# Mutating a nanobody against a mannitol-specific enzyme IIA

The target was the mannitol-specific phosphotransferase enzyme IIA component from Bacillota.

Target sequence: MKNILPIENIFLNLPVMQKEEAIYTAAEVLRKGGYVTEAYYEAMLLKEKECETYIGNGVAIPHGISHSEQEILHSGIAVLQFRTPIDYHGNAVHLVIGIAGKQQEHIAMLSQIACVLQDRENVQKIVECRSRHALAAMLHASVQEGSV

Starting nanobody, numbered sequentially along the chain: QVQLQESGGGLVAAGGSLRLSCAASGNISGIASVGWYRQAPGKERELVASIIFKSYIWYADSVKGRFTISRDNAKNTVYLAMASLKPEDTAVYYCAARDILLILSGGGTYDGYDYWGQGTQVTVSS

A model of the two together, with the target as the first chain:
């Protein structure tokens, strides 16, 4: 089973960029890791237009529109950390977490990420984190059932 | 290394049109986004239009409907067609590009991901 969040999918202290650049970067991380096809970026843009993926506390969770499951080869997550926040449709965002979930994993992954990151203290720890391994450990607990 | 060269600026009467060009050379394989910025005297530089990846296009509200950004991949050139020009459009126009592949490889510095041209003056007279 392919690792949902390898350390190679985590990028710390990225430069400020436009929202759509951040979505592209997340999609490209997932593509290079073999999680999605090149077309997944446009599926993520369509979802962003359909409804905002900002979930509060400086966190956005871009993911593909509902008819894009064929573009997902394996369930995976990309984490982009911005210590200087980016403008995400009028919201200051420090964490852009790109999500590709196959079939019924999609909703579970979105729900688990949102649940953990609604806690401001958890977000602060991740935004200040300087270790990809530590960040992965904090999020692995959030996406695995019965962990932590 | 990427070099960007703007051209097409000049003096034009209000209501007129210009087309700016941004020609890119060097190792451009990692360039995923190109934007046009402008800076009027005494003002901060502002993004007015950008094109990301294949064809995602964004415009600032102040130019929407009057400016059109486009790309000619065969010439490695991005254009800014400016119509219905107003005196407040007077500025030095810069193109800038971002190398997303360098960011993903971990090989650049924070500020090393943006490349800038030297700028071209646009002056709109009343």
């Amino acid at each position: 089973m392919k690792n949902i969040l390898p350390i190679e999918n985590i990028f710390l202290n990225l430069p400020v960029m436009q929202k759509e650049e951040a979505i592209y970067t997340a999609a490209e991380v997932l593509r290079k890791g073999g999680y999605v096809t090149e077309a997944y970026y446009e599926a993520m843009l369509l979802k962003e237009k359909e409804c905002e993926t900002y979930i509060g506390n400086g966190v956005a969770i871009p993911h593909g529109i509902s008819h894009s499951e064929q573009e997902i080869l394996h369930s995976g997550i990309a984490v982009l950390q911005f210590r200087t926040p980016i403008d995400y449709h009028g919201n200051a965002v420090h964490l852009v977490i790109g999500i590709a979930g196959k079939q019924q994993e999609h909703i579970a992954m979105l729900s688990q990420i949102a649940c953990v990151l609604q806690d401001r203290e958890n977000v602060q720890k991740i935004v200040e984190c300087r270790s990809r391994h530590a960040l992965a450990a904090m999020l692995h607990a959030s996406v695995q059932e019965g962990s932590v | 290394q990427v070099q960007l060269q703007e051209s097409g600026g000049g003096l034009v009467a209000a209501g007129g049109s210009l087309r700016l060009s941004c020609a890119a050379s060097g190792n451009i394989s990692g360039i995923a986004s190109v934007g046009w910025y402008r800076q009027a005297p005494g003002k901060e530089r502002e993004l007015v239009a950008s094109i990301i990846f294949k064809s995602y296009i964004w415009y600032a509200d102040s130019v929407k409907g009057r400016f059109t950004i486009s790309r000619d991949n065969a010439k490695n050139t991005v254009y800014l067609a400016m119509a219905s020009l107003k005196p407040e459009d007077t500025a030095v126009y810069y193109c800038a590009a971002r190398d997303i592949l360098l960011i993903l490889s971990g090989g650049g510095t924070y500020d090393g991901y943006d490349y800038w041209g030297q700028g071209t003056q646009v002056t709109v007279s009343s």

All structures were computed, and every statement about binding comes from a prediction of interface quality, not from an experiment.

## The CDR2 and CDR3 surfaces

Round 1 paired two nanobody mutations, Tyr56 to Pro in CDR2 and Ile103 to Val in CDR3. Tyr56 had hydrogen-bonded to target Glu20 and lain against Leu45, while Ile103 rested on target Pro15. Computed binding went up, and this design became the parent.

Val103 stayed on Pro15, but Pro56 made no lasting contact. The nanobody gained contacts with target Glu20, Glu42 and Lys32, while its Leu47 and Ser50 let go of Gln18. The loops may have settled more favorably, though neither mutation can be credited alone.

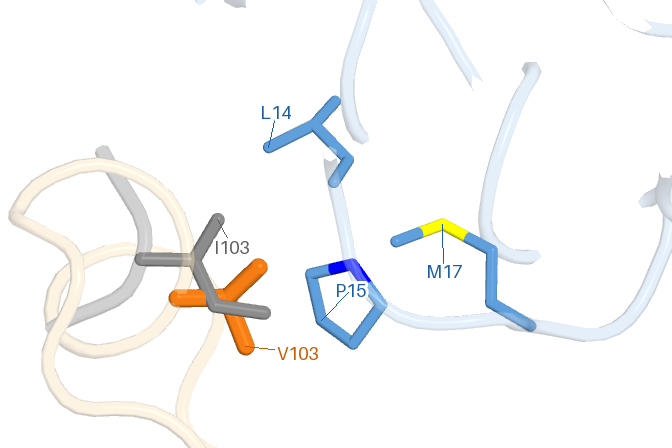
Ile103 to Val beside target Leu14, Pro15 and Met17, with the old side chain gray, the new one orange and target residues blue. Each close-up shows one of several predicted models, with close polar atoms joined by dashes; the text follows the consensus of the predictions, so the two can differ.

Round 2 changed Leu104 to Ile, where the CDR3 leucine lay against target Phe11, Thr25 and Val29. Predicted binding was reduced, so Leu104 stayed. Isoleucine touched Phe11 and Leu14 but missed the helix residues Thr25 and Val29. Branching nearer the backbone probably suited this largely hydrophobic patch less well.

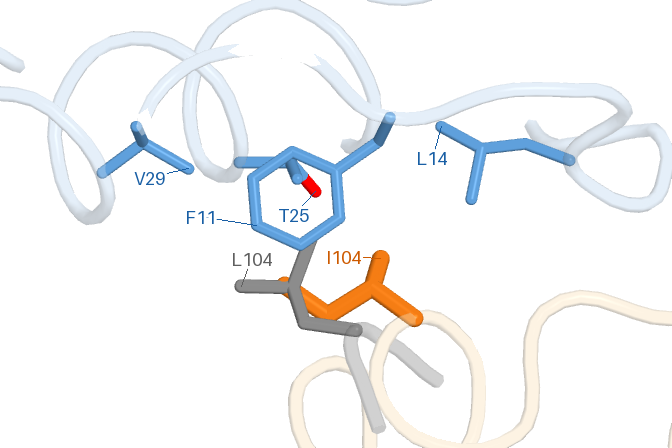
Leu104 to Ile with target Phe11, Leu14, Thr25 and Val29.

In round 3, Ser33 to Tyr in CDR1 came with Ile57 to Tyr in CDR2. The serine had hydrogen-bonded to target Glu21, and the isoleucine had touched Gln18 and Glu20. Computed binding fell steeply, and both were dropped. No reliable complex emerged; either ring might have crowded the start of the target helix.

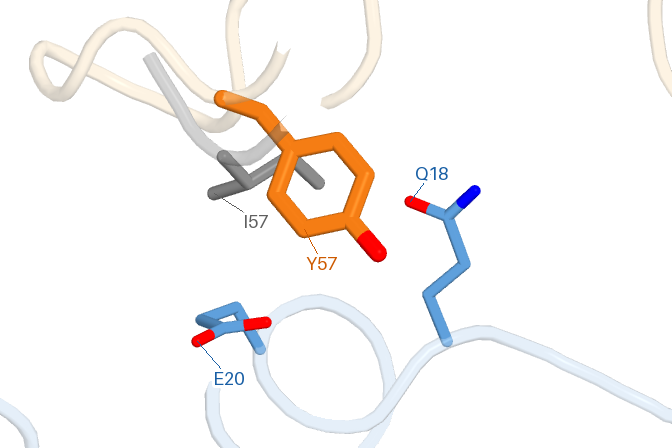
Ile57 to Tyr near target Gln18 and Glu20.

Round 4 took Ile52 to Thr, at a CDR2 position set against target Glu20, Glu21 and Tyr24. Predicted binding was essentially unchanged, and the parent stood. Threonine retained only Tyr24, and the nanobody's Asp111 came off target Val16. The contacts do not explain why these losses cost so little.

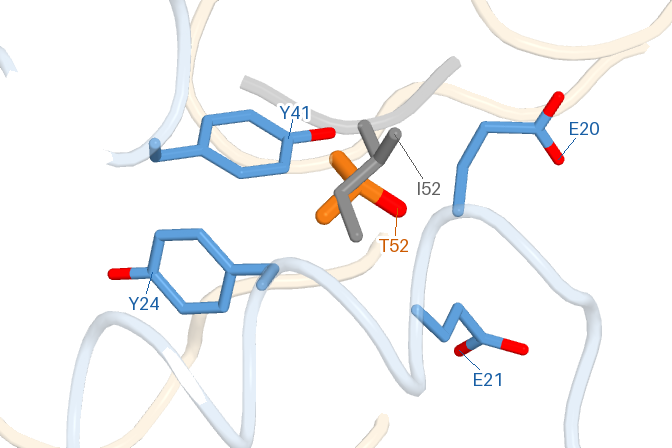
Ile52 to Thr among target Glu20, Glu21, Tyr24 and Tyr41.

Round 5 shortened two CDR3 residues, Leu101 to Val and Leu104 to Val. The former had touched target Lys32, and the latter Phe11, Thr25 and Val29. Predicted binding was sharply reduced, and the pair was discarded. The nanobody could not be placed with confidence. Lost reach at 104 would fit the isoleucine result, but Val101 may have contributed.

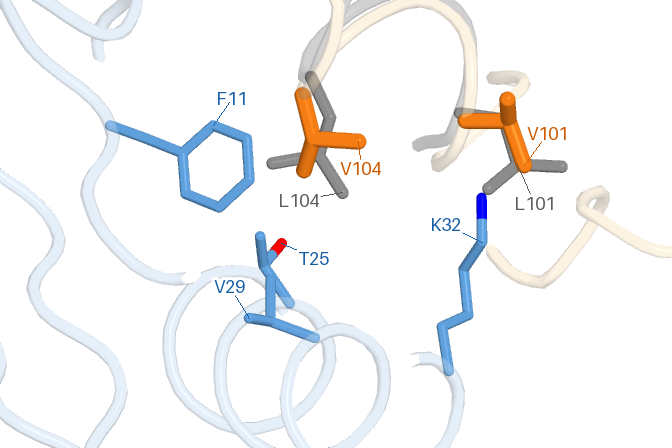
Leu104 to Val and Leu101 to Val with target Phe11, Thr25, Val29 and Lys32.

Round 6 combined Phe53 to His with Leu104 to Tyr. The CDR2 phenylalanine had lain on target Tyr41 and Glu42, and the leucine on its patch around Phe11. Computed binding went far down, leaving the parent in place. There was no dependable pose to inspect. Tyrosine may be too bulky and polar for the patch, although this round could not separate the mutations.

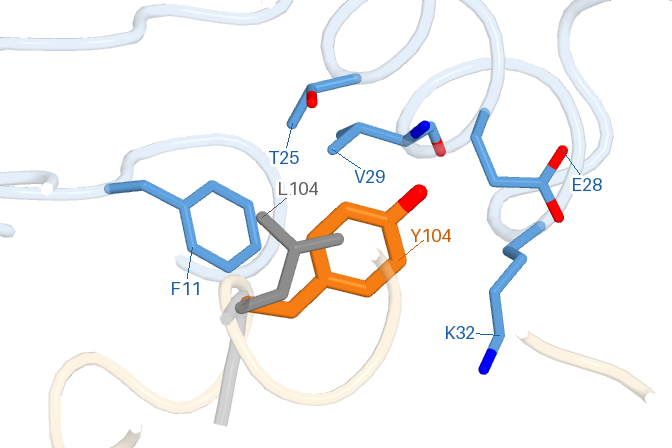
Leu104 to Tyr with target Phe11, Thr25, Glu28, Val29 and Lys32.

## Around target Tyr24 and Tyr41

Round 7 tried Ile52 to Met, replacing the side chain that met target Glu20, Glu21 and Tyr24. Predicted binding dropped heavily, and Ile52 was retained. No convincing arrangement of the two chains was found. Since threonine had been tolerated, the site seemed to need a compact, beta-branched residue more than a long hydrophobic one.

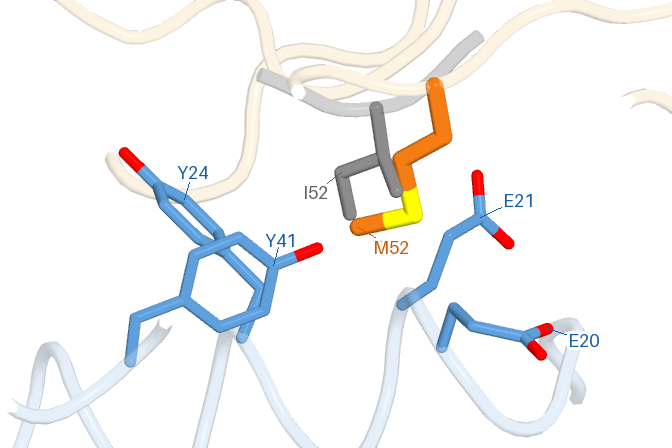
Ile52 to Met among target Glu20, Glu21, Tyr24 and Tyr41.

Round 8 changed Phe53 to Lys, removing the ring that rested on target Tyr41 and Glu42. Predicted binding was improved, and Lys53 was carried forward.

The lysine lay along target Tyr24 and Tyr41 and formed a salt bridge with Glu42. Elsewhere in the nanobody, Ser50 recovered its hydrogen bond to Gln18 and Arg98 packed against Glu21, while Asp111 left Val16. A side chain that can pack on rings yet carries a polar end plausibly suited this aromatic, acidic surface.

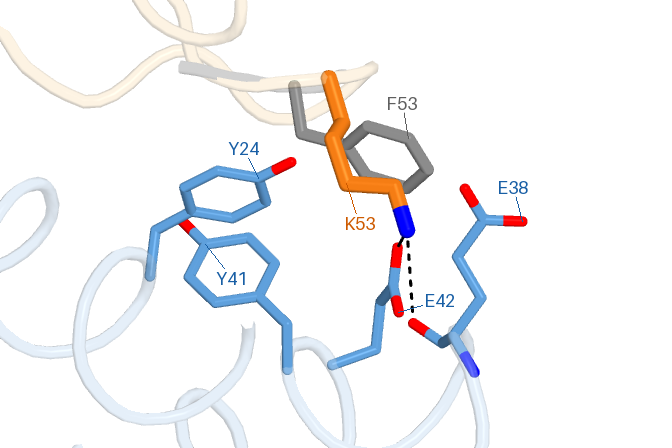
Phe53 to Lys with target Tyr24, Glu38, Tyr41 and Glu42.

## CDR3 along the target helix

In round 9 the mutation was Leu104 to Ser, again at the contact with target Phe11, Thr25 and Val29. Computed binding went down a long way, and the parent was kept.

The nanobody shifted on the target, leaving Ser104 just grazing target Arg132. Its Val103 lost Pro15, Tyr110 lost a hydrogen bond to Thr84, and Arg98 stopped packing against Glu21. Such widespread effects from one substitution suggested that Leu104 anchored the whole loop.

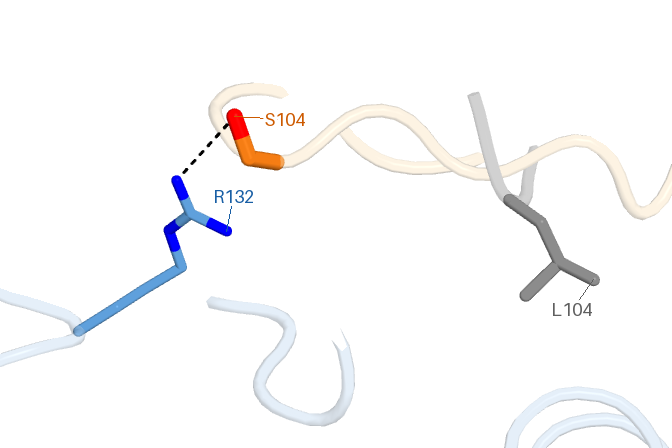
Leu104 to Ser with target Arg132, the parent laid onto the mutant's pose.

Round 10 swapped Ile100 to Leu, where the isoleucine sat on target Tyr24 and Thr25. There was no appreciable change in predicted binding, so Ile100 remained. Leucine held those contacts and added Glu28. This part of the helix apparently accepted either shape.

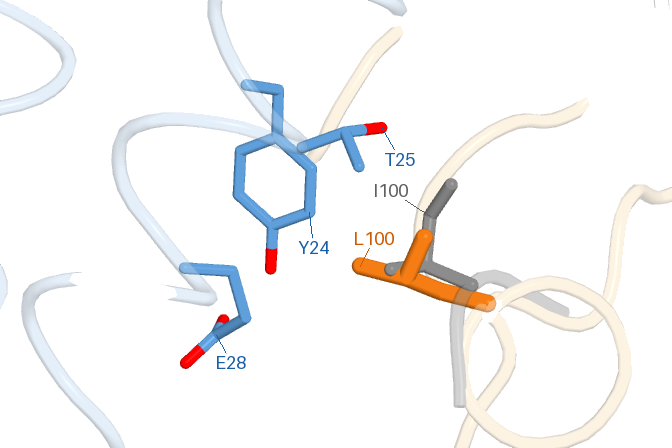
Ile100 to Leu against target Tyr24, Thr25 and Glu28.

## Around target Gln18 and Glu21

Round 11 turned Ser50 to Asp, at the CDR2 residue hydrogen-bonded to target Gln18. Computed binding went down, and the mutation was set aside. Aspartate preserved the bond but brought a negative charge close to target Glu21, and the nanobody's Arg98 no longer packed against that glutamate. Repulsion was the likely cause.

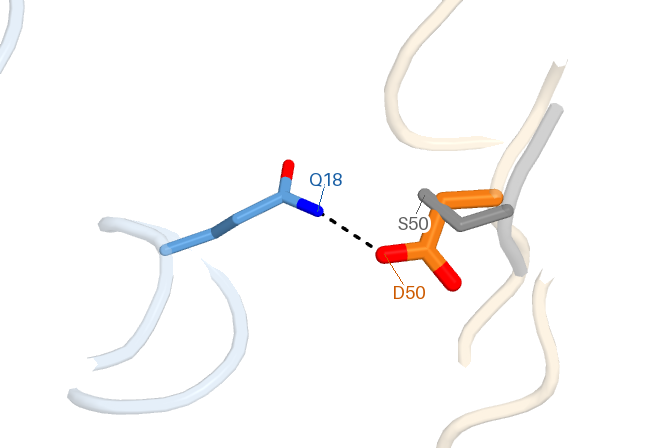
Ser50 to Asp beside target Gln18.

Round 12 enlarged Ala32 to Phe in CDR1, where the methyl group had touched target Tyr24. Computed binding rose, making this the new parent. The ring contacted both Glu21 and Tyr24, probably covering helix surface that alanine could not reach. The nanobody's Arg98 moved its packing from target Glu21 to Met17, and Leu104 lost touch with Thr25.

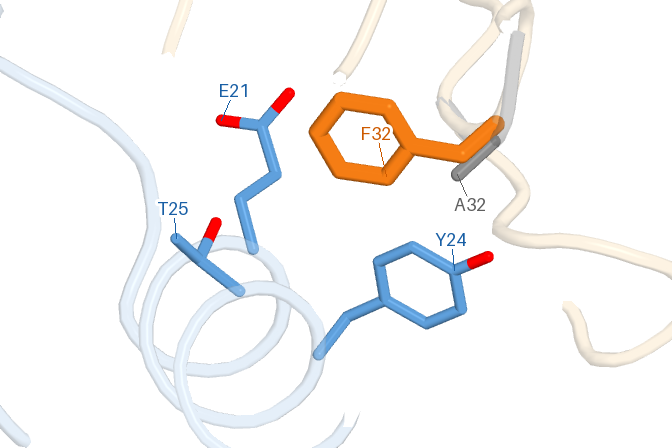
Ala32 to Phe with target Glu21, Tyr24 and Thr25.

## The Pro15 loop and the CDR2 contacts

Round 13 brought together Ile52 to Gln and Tyr110 to Ile. Ile52 had been touching target Glu20, Glu21, Tyr24 and Tyr41. Tyr110, in CDR3, had made a main-chain hydrogen bond with target Val16 and also bonded to Thr84. Predicted binding was greatly reduced, and neither mutation was kept.

The model offered no trustworthy complex. Glutamine is long and lacks a beta branch, like methionine, and isoleucine has no hydroxyl to offer, so either could have been responsible.

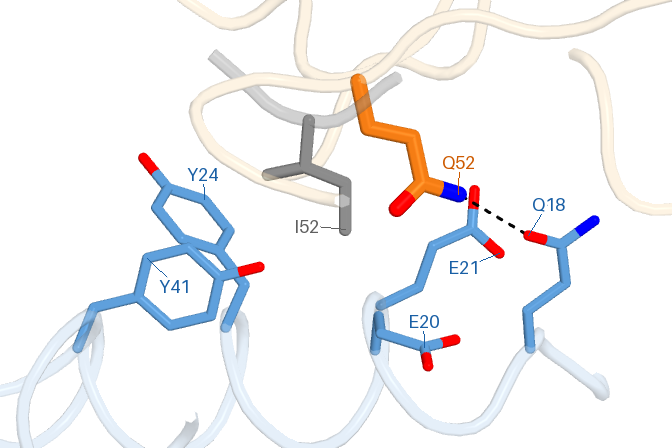
Ile52 to Gln with target Gln18, Glu20, Glu21, Tyr24 and Tyr41.

Round 14 made Ser55 to Lys and Arg98 to Ser. Ser55 had only brushed target Glu42, whereas Arg98 had formed a salt bridge with Glu21, hydrogen-bonded to the Val16 backbone and lain against Met17. Computed binding fell sharply, and the parent was retained.

Lys55 gained a salt bridge to target Glu42 and contact with Leu45, and Leu104 regained Thr25. But Ser98 scarcely reached Glu21, and Tyr110 lost its main-chain bond to Val16. Removing the arginine probably outweighed the gains, though neither mutation was tested alone.

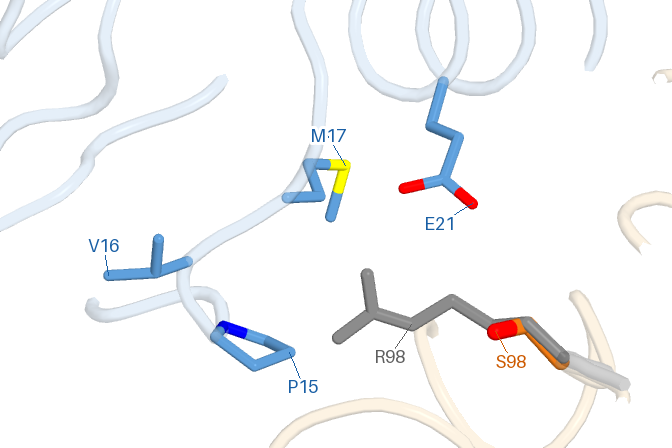
Arg98 to Ser with target Pro15, Val16, Met17 and Glu21.

Round 15 changed Thr109 to Asp, at a CDR3 position that only skimmed target Pro15. Predicted binding stayed about level, and Thr109 was left as it was. Aspartate was equally peripheral, presumably too far out for its charge to matter.

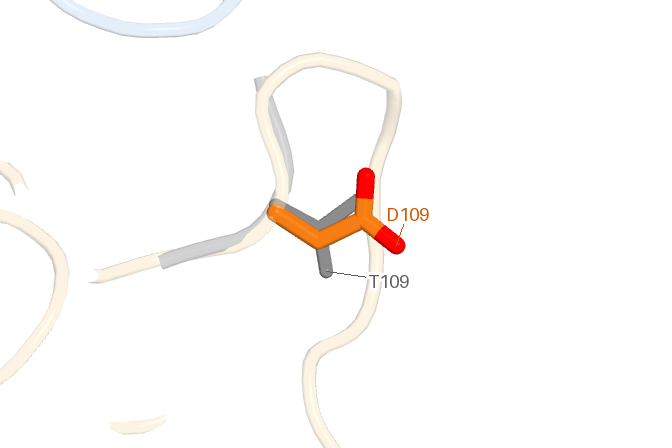
Thr109 to Asp, with no target residue near enough to be drawn.

Round 16 took Lys53 to His. In this parent, the lysine's only steady contact was with target Tyr24. Computed binding hardly moved, so Lys53 stayed.

Histidine packed against Tyr24 and hydrogen-bonded to it. A polar group beside the tyrosine thus seemed sufficient, without the earlier salt bridge. The result also pointed toward Tyr104 as the trouble in round 6, albeit in a different parent.

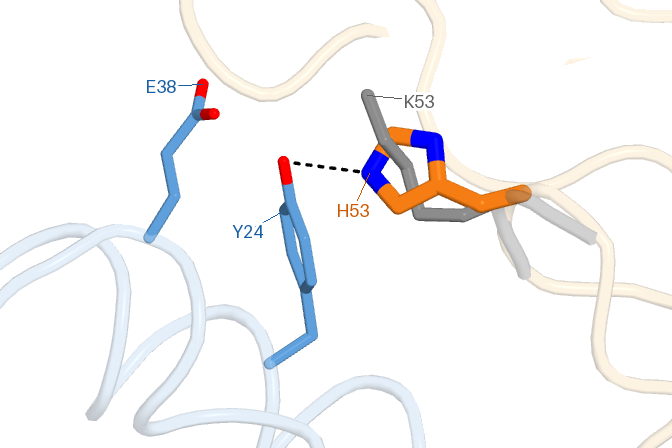
Lys53 to His near target Tyr24 and Glu38.

Round 17 trimmed Ile52 to Val, at its contact with target Glu20, Glu21, Tyr24 and Tyr41. Predicted binding was improved, and the mutation was adopted.

Valine kept all those partners, while the nanobody's Lys53 reached Tyr41, Ile57 reached Gln18 and Asp111 reached Val16. Losing a carbon while staying branched and nonpolar may have let the surfaces close up. That would fit the middling result for similarly sized but polar threonine, and the poor ones with longer side chains.

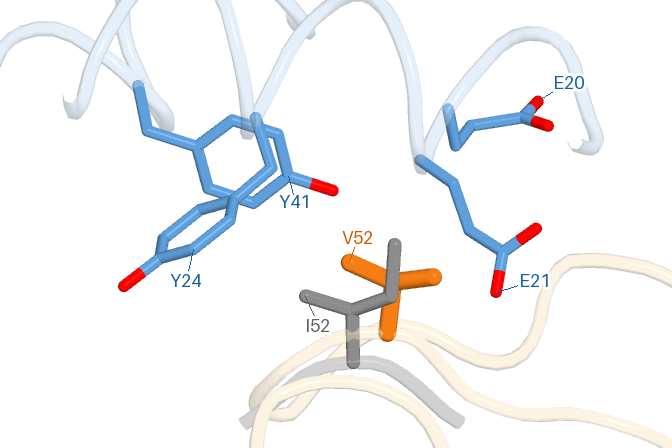
Ile52 to Val among target Glu20, Glu21, Tyr24 and Tyr41.

## The whole interface

The best design came from round 17 and carried Ala32 to Phe, Ile52 to Val, Phe53 to Lys, Tyr56 to Pro and Ile103 to Val. Its interface was modelled with confidence, and its predicted binding was far above that of the starting nanobody.

Final sequence: QVQLQESGGGLVAAGGSLRLSCAASGNISGIFSVGWYRQAPGKERELVASIVKKSPIWYADSVKGRFTISRDNAKNTVYLAMASLKPEDTAVYYCAARDILLVLSGGGTYDGYDYWGQGTQVTVSS

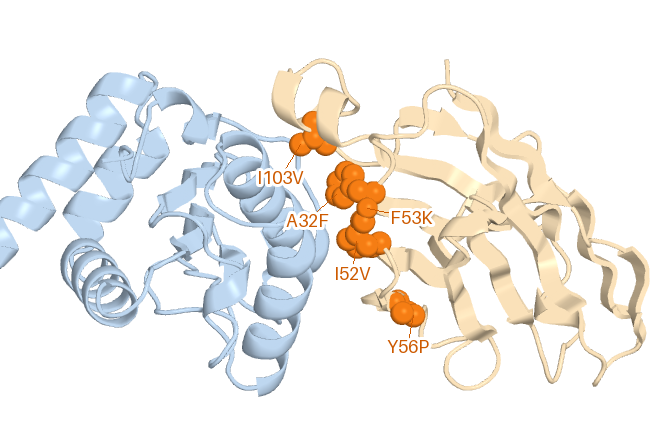
The final complex, with the target pale blue, the nanobody pale orange and side chains that differ from the start as orange spheres.

Against the target helix bearing Glu21 and Tyr24, the predictions favored an aromatic ring at nanobody position 32, a small, branched, nonpolar residue at 52, and lysine or histidine at 53. Isoleucine and leucine served equally at 100. Position 104 wanted leucine against target Phe11 and Val29, and every design that replaced it fared worse.

The favored designs also kept the nanobody's polar contacts: Ser33 with target Glu21, Ser50 with Gln18, Arg98 with Glu21 and Val16, and Tyr110 with Val16 and Thr84. Of these, only Ser50 was mutated alone. The predictions argued against long side chains at 52, negative charge near target Glu21 and, less certainly, giving up Arg98 for a new salt bridge at the edge of the interface.